User: The target is a NADAR family protein from Actinomycetes: MDTTETTETKAAATAQARSAGPADGPRSVAELTAAAARGERLKYVYFWGHQPPRGGGGVGASCFSQWWPSPFSVDGTVYATAEHWMMAGKARLFGDAEAEARAIAATHPKQAKDAGRSVRGFDDELWRRHRFDLVVEGSVHKFAQDPELCAYLLGTGDRVLVEASPLDRIWGIGLAADDEAAQDPARWRGLNLLGFALMEARQRLAETGQGAGAAGSAR

The starting binder is a nanobody, numbered sequentially along its chain: QVQLVESGGGLVQPGGSLRLSCAASGFNFRMTAINWVRQPPGKGLEWVSGINSDGSSKTYADSVEGRFTIIRDNDKKMVYLQMTSLKTEDTAVYYCARYGGYDDIYGFAHEGQGTQVTVSS

In silico complex, binder last:
Amino acid sequence: MDTTETTETKAAATAQARSAGPADGPRSVAELTAAAARGERLKYVYFWGHQPPRGGGGVGASCFSQWWPSPFSVDGTVYATAEHWMMAGKARLFGDAEAEARAIAATHPKQAKDAGRSVRGFDDELWRRHRFDLVVEGSVHKFAQDPELCAYLLGTGDRVLVEASPLDRIWGIGLAADDEAAQDPARWRGLNLLGFALMEARQRLAETGQGAGAAGSAR
Amino acid sequence: QVQLVESGGGLVQPGGSLRLSCAASGFNFRMTAINWVRQPPGKGLEWVSGINSDGSSKTYADSVEGRFTIIRDNDKKMVYLQMTSLKTEDTAVYYCARYGGYDDIYGFAHEGQGTQVTVSS
Repeated sequence: MDTTETTETKAAATAQARSAGPADGPRSVAELTAAAARGERLKYVYFWGHQPPRGGGGVGASCFSQWWPSPFSVDGTVYATAEHWMMAGKARLFGDAEAEARAIAATHPKQAKDAGRSVRGFDDELWRRHRFDLVVEGSVHKFAQDPELCAYLLGTGDRVLVEASPLDRIWGIGLAADDEAAQDPARWRGLNLLGFALMEARQRLAETGQGAGAAGSAR
Repeated sequence: QVQLVESGGGLVQPGGSLRLSCAASGFNFRMTAINWVRQPPGKGLEWVSGINSDGSSKTYADSVEGRFTIIRDNDKKMVYLQMTSLKTEDTAVYYCARYGGYDDIYGFAHEGQGTQVTVSS
């Protein structure tokens, strides 16, 4: 129990420290489009939403949602979802301790999001510079601390992870998965920052050997 | 296998009381926030109340604040919703979920069959 937690915490900390390594594939729409133009075969995993399958659940692509119920602990603080982590980190970036406490204490990711909307001293330019790395950091913790989630993420191999949200043009592609344009990165209407952040976290966890101790986990 | 099993629903008169139970298994309950959501007849899911992992934070929808109390027992892996001063508009199927939602594009998640609460003269 305690031994497993200590090992996973160490791996997550090591992964955070190695953020400077070169990416093992595309990390932007521009890079994806260039790779496709060179004739590289790109395989995609589309996700949107955080609801389990009707009638019962397993781990599937919905676990990539920032709202998936994926608690993890960092320095003794439990974050109920990746959204809680992101909104607490936003509040911390701008020195708003009250909003940070509200985000952490939120019982639902919507409440954490609302706490993030209320952050005092918000500067959009500063947020845009830090938000990607913050989500990468949270994703490393989220997936390192749940063996089934970690196995699922690593099991996506080198596939491009795509948030097919018709309404989110920053974290997603601004298109639903069943839209024909979603299959062509040149036609995407969003930046897919969540997808790329997950791919960065996937690479870091694979490099730290996160899956080395689990028989039959990664594929 | 994740399971959340709701129970304790029934028929009550306005002003009455009822206690709902949620039995959890198959996931790390002690680290998980739990929410109650409900589905009124012919309507979508609406969030009712939530409780964080150690019970230090409890939240309520405006429509139920002061009347409902959420409680958790981490040793028994149980969450309860104590309902008092019930109104006809509280009639719904109630679900516990690892997160409850609001009416937005991400929707609600529930994993159980729910329990029916009917408030009627």

All structures and binding effects here come from computation rather than measurement.

Does R98P/Y102R/F108N in the binder reduce its hold on the target?

Advisor: Yes, the predicted hold is greatly reduced. In the starting design, binder R98 rests against target P69, Y102 lies against target H108 and K110 and hydrogen-bonds to Q111, and the binder's F108 backbone bonds to target Q51. The variant has no reliable pose, so its new contacts are unknown. The starting design remains the parent, the best so far on which each variant is built.

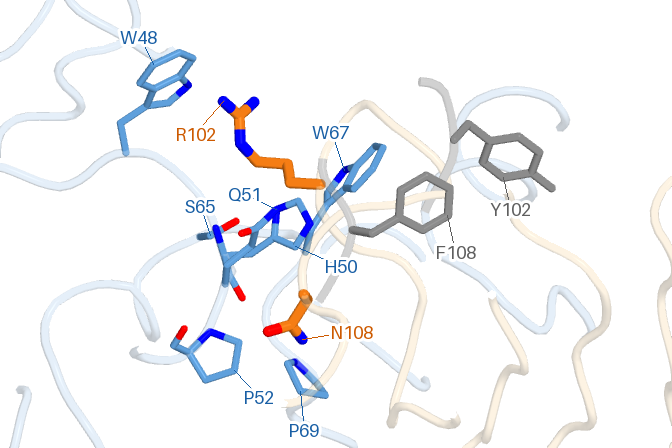
Y102R/F108N is overlaid on the parent's pose near target H50, Q51 and W67, with old side chains gray, new ones orange and target residues blue. Only one of the repeated predictions is pictured each time, with dashes for its possible hydrogen bonds; a bond that most other predictions lack is treated as absent in the text.

User: If T59F/G100H/Y106A were made, would it lose grip?

Advisor: Yes, its modelled grip loosens sharply, with no dependable pose. Phenylalanine cannot reproduce the hydrogen bonds from binder T59 to target T107 and Q111, and alanine lacks the ring Y106 sets against target H50 and W67. Histidine might also crowd the backbone bond from G100 to target H108.

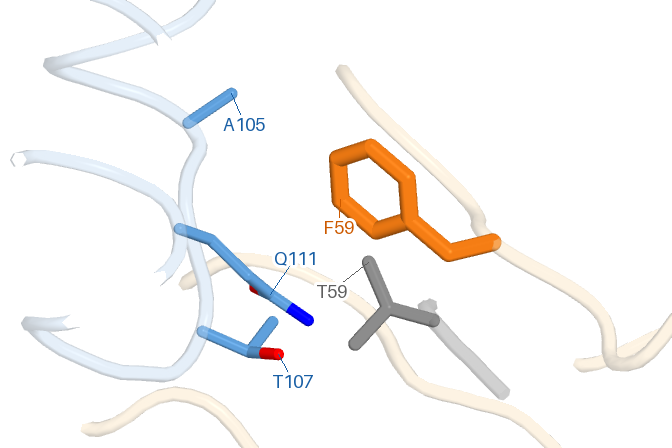
T59F is shown with target A105, T107 and Q111.

User: Does A33V/S57A/Y102G damage the interface?

Advisor: Yes, binding is predicted to suffer, and the pose is uncertain. Valine enlarges binder A33 beside target T107, alanine removes the S57 hydroxyl that bonds to the target's A105 backbone, and glycine removes the Y102 ring. Their separate effects are unknown.

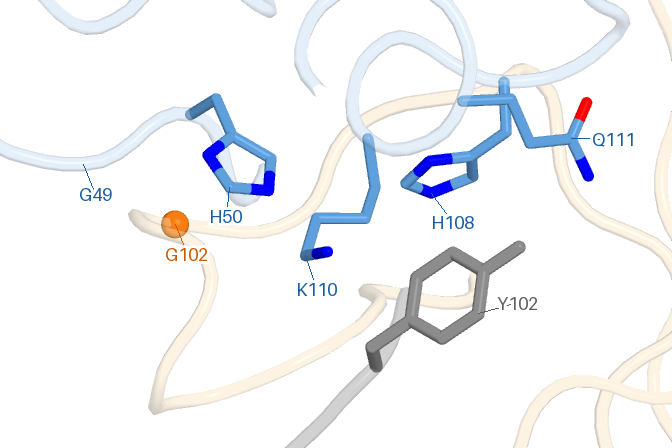
Y102G is overlaid on the parent's pose beside target H108, K110 and Q111.

User: Would swapping the parent for N52F/Y99R/Y106P improve our hit?

Advisor: No, it is a large predicted setback, without a clear pose. Binder N52 only grazes the target, but Y99 sits against target P69 and P109, whose rings may suit an aromatic partner better than arginine. Proline could also distort the binder backbone at 106, which bonds to target H50 and Q51.

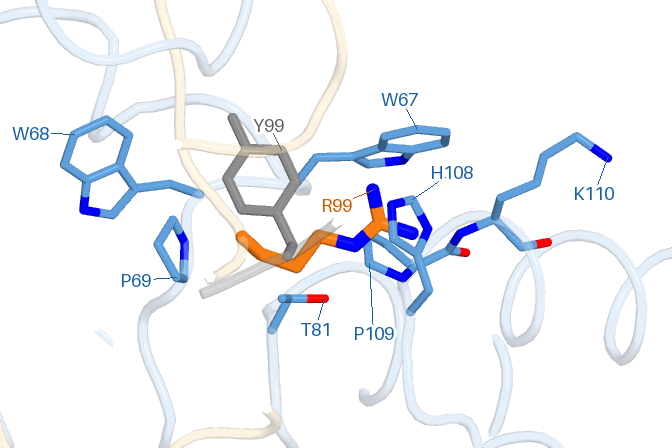
Y99R is overlaid on the parent's pose near target W68, P69 and P109.

User: Does N52E/Y99F/F108M improve binding, or is it a liability?

Advisor: It is a serious predicted liability. Binder position 99 keeps its ring but loses its hydroxyl, position 52 gains a charge near target A105 and T107, and position 108 loses its ring near target Q51. No trustworthy pose shows which matters.

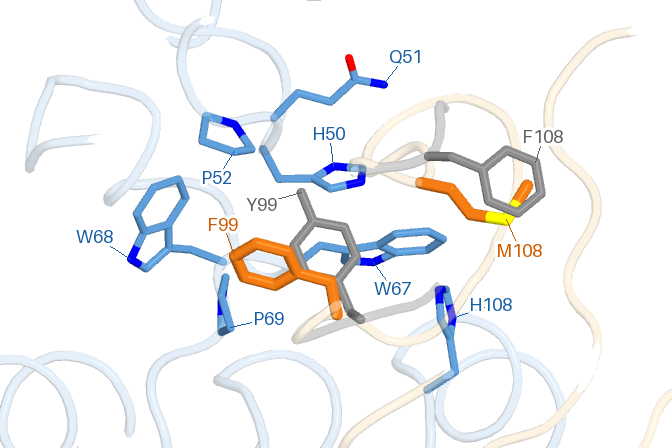
Y99F/F108M is overlaid on the parent's pose near target Q51, P52 and P69.

User: What is the expected binding outcome of G101L/F108M?

Advisor: Much weaker binding is expected, with the pose unresolved. Binder G101 only brushes target H108, and F108 bonds through its backbone, so the contacts explain little. Leucine might restrict a loop shape that glycine allows.

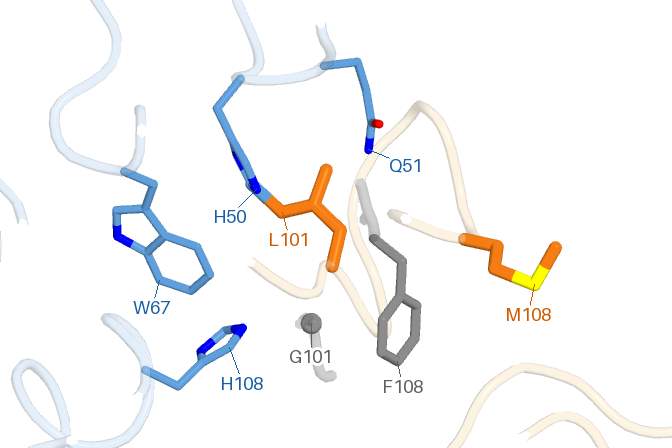
G101L/F108M is shown with target H50, Q51, W67 and H108.

User: Does Y102E/I105V/Y106N weaken the binder's hold?

Advisor: Yes, the computed hold is far weaker, and no firm pose emerges. Binder I105 hardly reaches target W48 and L167, whereas Y102 and Y106 lean on target H108 and H50, respectively. Losing both rings at once may be costly.

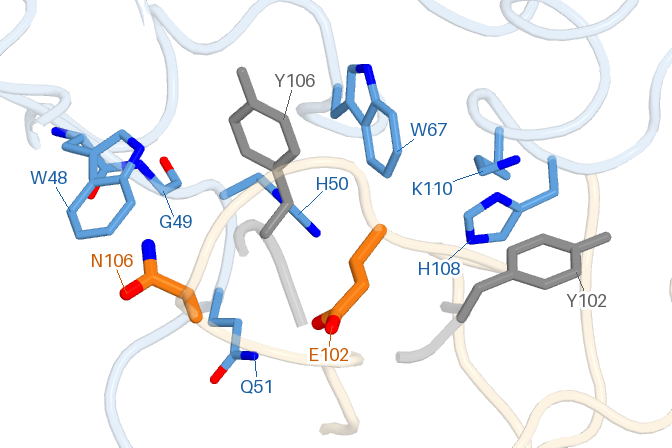
Y102E/Y106N is overlaid on the parent's pose near target H50, W67, H108 and K110.

User: Would Y99W/Y102V lose grip on the target?

Advisor: Yes, its predicted grip loosens greatly, leaving its placement unclear. Tryptophan may be too bulky where binder Y99 meets target P69 and P109, while valine has neither the reach of Y102 nor its hydroxyl for target Q111.

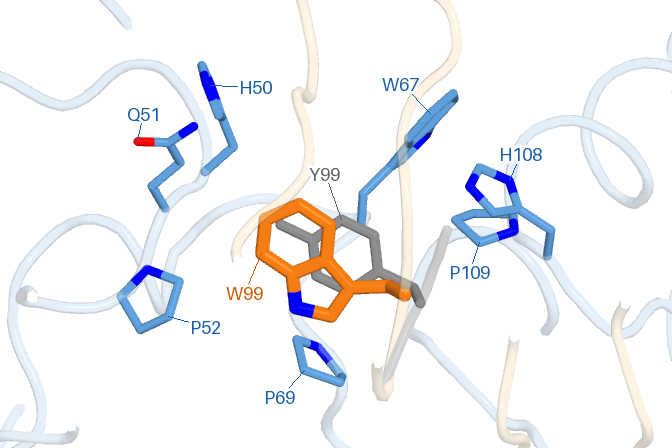
Y99W is shown with target P52, W67, P69 and P109.

User: Can you tell me whether A33Y/Y99N damages the interface?

Advisor: Yes, modelled binding suffers badly, and the variant cannot be placed reliably. Tyrosine may overfill the space between binder A33 and target T107, and asparagine offers the target's prolines less nonpolar surface than binder Y99.

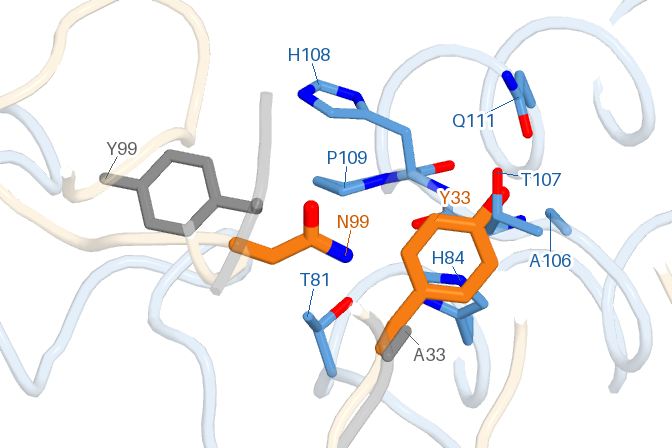
A33Y/Y99N is overlaid on the parent's pose near target H84, T107 and P109.

User: Would T59V/G101S be an improvement on the parent?

Advisor: No, a major setback is predicted, with no settled pose. Valine resembles binder T59 in shape but lacks the hydroxyl that bonds to target T107 and Q111. Those bonds may matter, though G101S could also contribute.

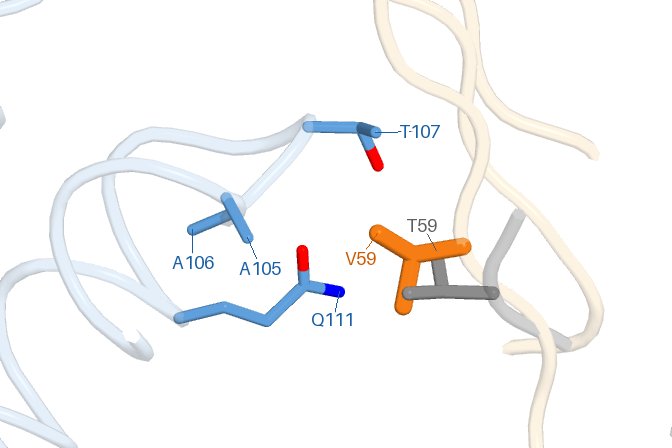
T59V is shown with target A105, T107 and Q111.

User: Is T59N/R98I a benefit or a liability?

Advisor: It is a large computed liability, and the pose is doubtful. Asparagine is polar but may not match the bonding geometry of binder T59. Isoleucine meanwhile removes the long, charged side chain beside target P69.

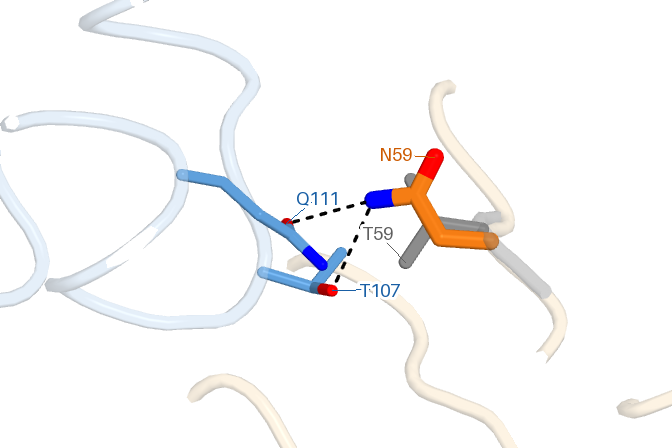
T59N is shown with target T107 and Q111.

User: What outcome is expected for A33I/D104G/I105V?

Advisor: Improved binding is expected, and this becomes the parent. Binder I33 keeps the contact with target T107 and also reaches A80, plausibly filling a small nonpolar space. Binder position 104 has no steady contact before or after, and 105 loses its faint ones. The contacts point to A33I, but no variant isolates it.

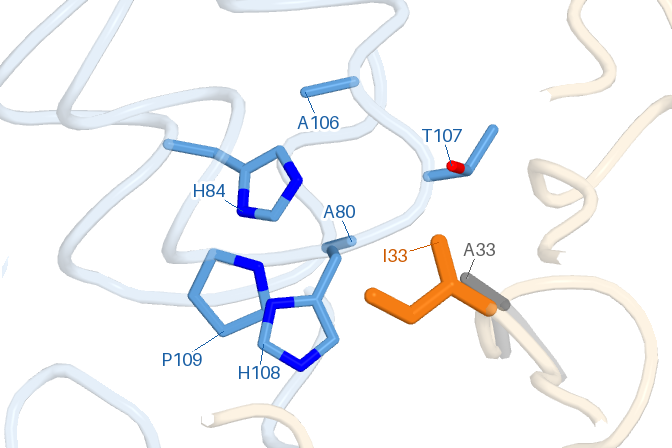
A33I is shown with target A80, H84 and T107.

User: Does T32Y reduce the hold on the target?

Advisor: Yes, the predicted hold is reduced, so the parent stays. Binder T32 skims target P71, whereas Y32 lies against both P69 and P71, and binder Y99 gains a hydrogen bond to target H50. These added contacts do not explain the loss.

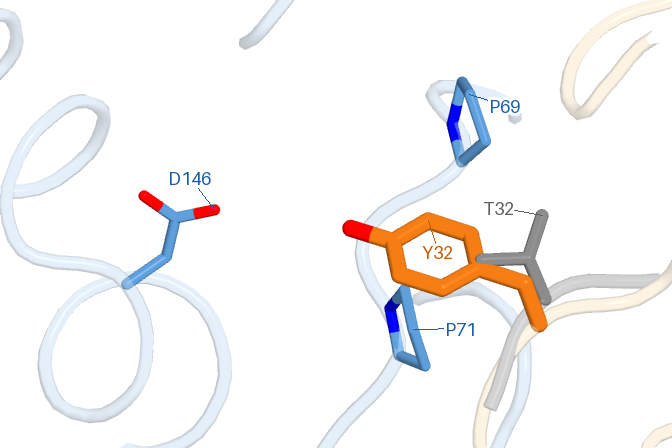
T32Y is shown with target P69, P71 and D146.

User: If G50N were made, would it lose grip?

Advisor: Yes, its modelled grip loosens drastically, with no credible pose. Binder G50 just grazes target T107, and there may be no room for an asparagine side chain.

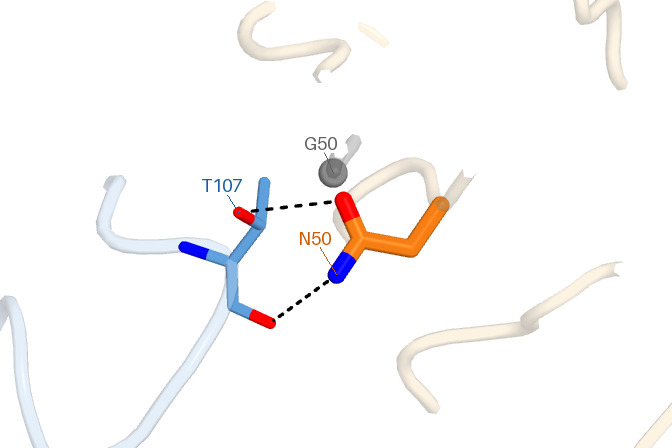
G50N is shown with target T107.

User: Does T32F/Y106D harm the interface?

Advisor: No, it is predicted to benefit binding and becomes the parent. Binder F32 settles against target P71, a favorable pairing of aromatic ring and proline. Binder Y106, which by now rests on target W48 and H50, gives way to an aspartate that hydrogen-bonds to target Q51. Phenylalanine may suit position 32 better than tyrosine, but either replacement could supply the gain.

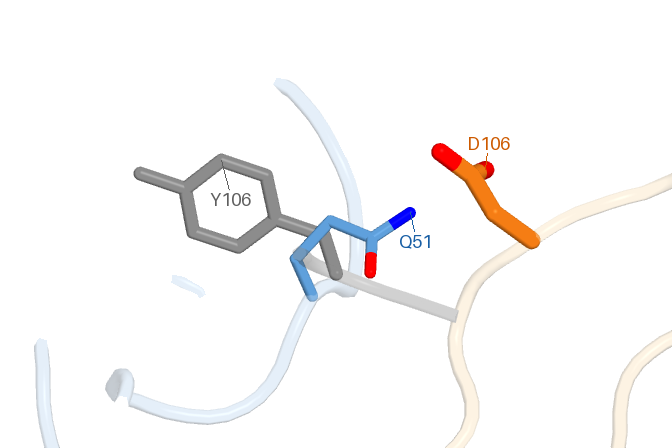
Y106D is shown with target Q51, the earlier binder overlaid on the new pose.

User: Would swapping the parent for I33Y improve our hit?

Advisor: No, it is a severe predicted setback, leaving no reliable pose. Binder I33 fits against target A80 and T107, where tyrosine is probably too large. That agrees with A33Y/Y99N, and here the replacement stands alone.

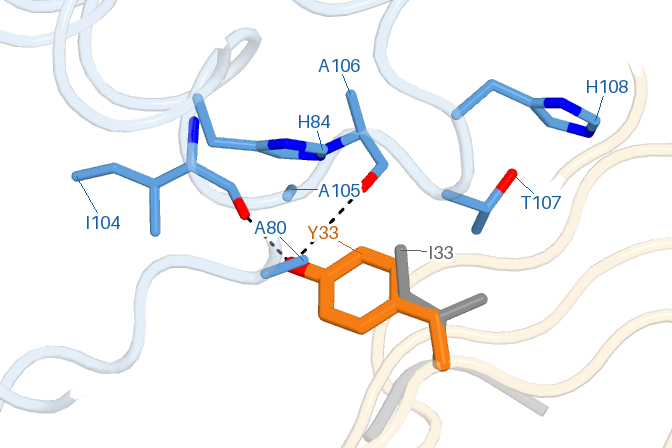
I33Y is shown with target A80, H84 and T107.

User: Does G104D improve binding, or is it a liability?

Advisor: It improves predicted binding and is kept. Binder G104 has no lasting contact, while D104 nestles against target H50 and H108 and hydrogen-bonds to both, as suits a carboxylate beside histidines. The same aspartate has no steady contact in the starting design, so the intervening replacements may have repositioned its loop.

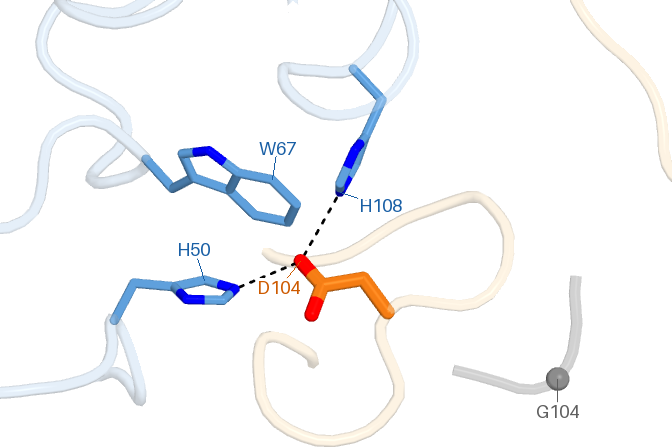
G104D is shown with target H50, W67 and H108, the earlier binder overlaid on the new pose.

User: Which design is best overall, and what does this target want?

Advisor: The best carries T32F/A33I/I105V/Y106D, with a confidently modelled interface and far better predicted binding than the start: QVQLVESGGGLVQPGGSLRLSCAASGFNFRMFIINWVRQPPGKGLEWVSGINSDGSSKTYADSVEGRFTIIRDNDKKMVYLQMTSLKTEDTAVYYCARYGGYDDVDGFAHEGQGTQVTVSS

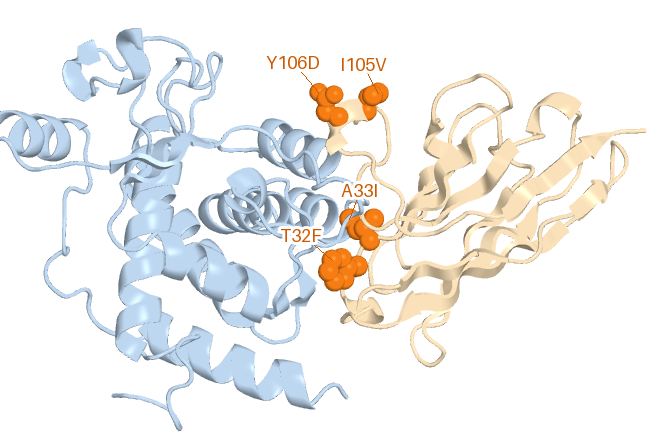
The whole final complex shows the target in pale blue and the binder in pale orange, with side chains that differ from the start as orange spheres.

The predictions favor nonpolar and aromatic side chains over the target's prolines. Binder M31 covers target P71, F72, S73 and V78, binder F32 meets target P69 and P71, and binder Y99 meets target P52, W68 and P69. Binder A109 also touches target P52, while a medium-sized aliphatic residue at 33 fits target A80 and T107.

They also favor compact polar partners: binder N52 and S57 for the target's A105 backbone, binder T59 for target T107, and binder D104 for target H50 and H108, with the binder's Y102 ring against that same H108. Binder D106 has no steady contact in the final model, so its role is uncertain.

The predictions disfavor tyrosine at binder position 32 and, more strongly, tyrosine at 33 or asparagine at 50. Every variant replacing binder T59, Y99 or Y102 also fares worse, though always alongside other replacements.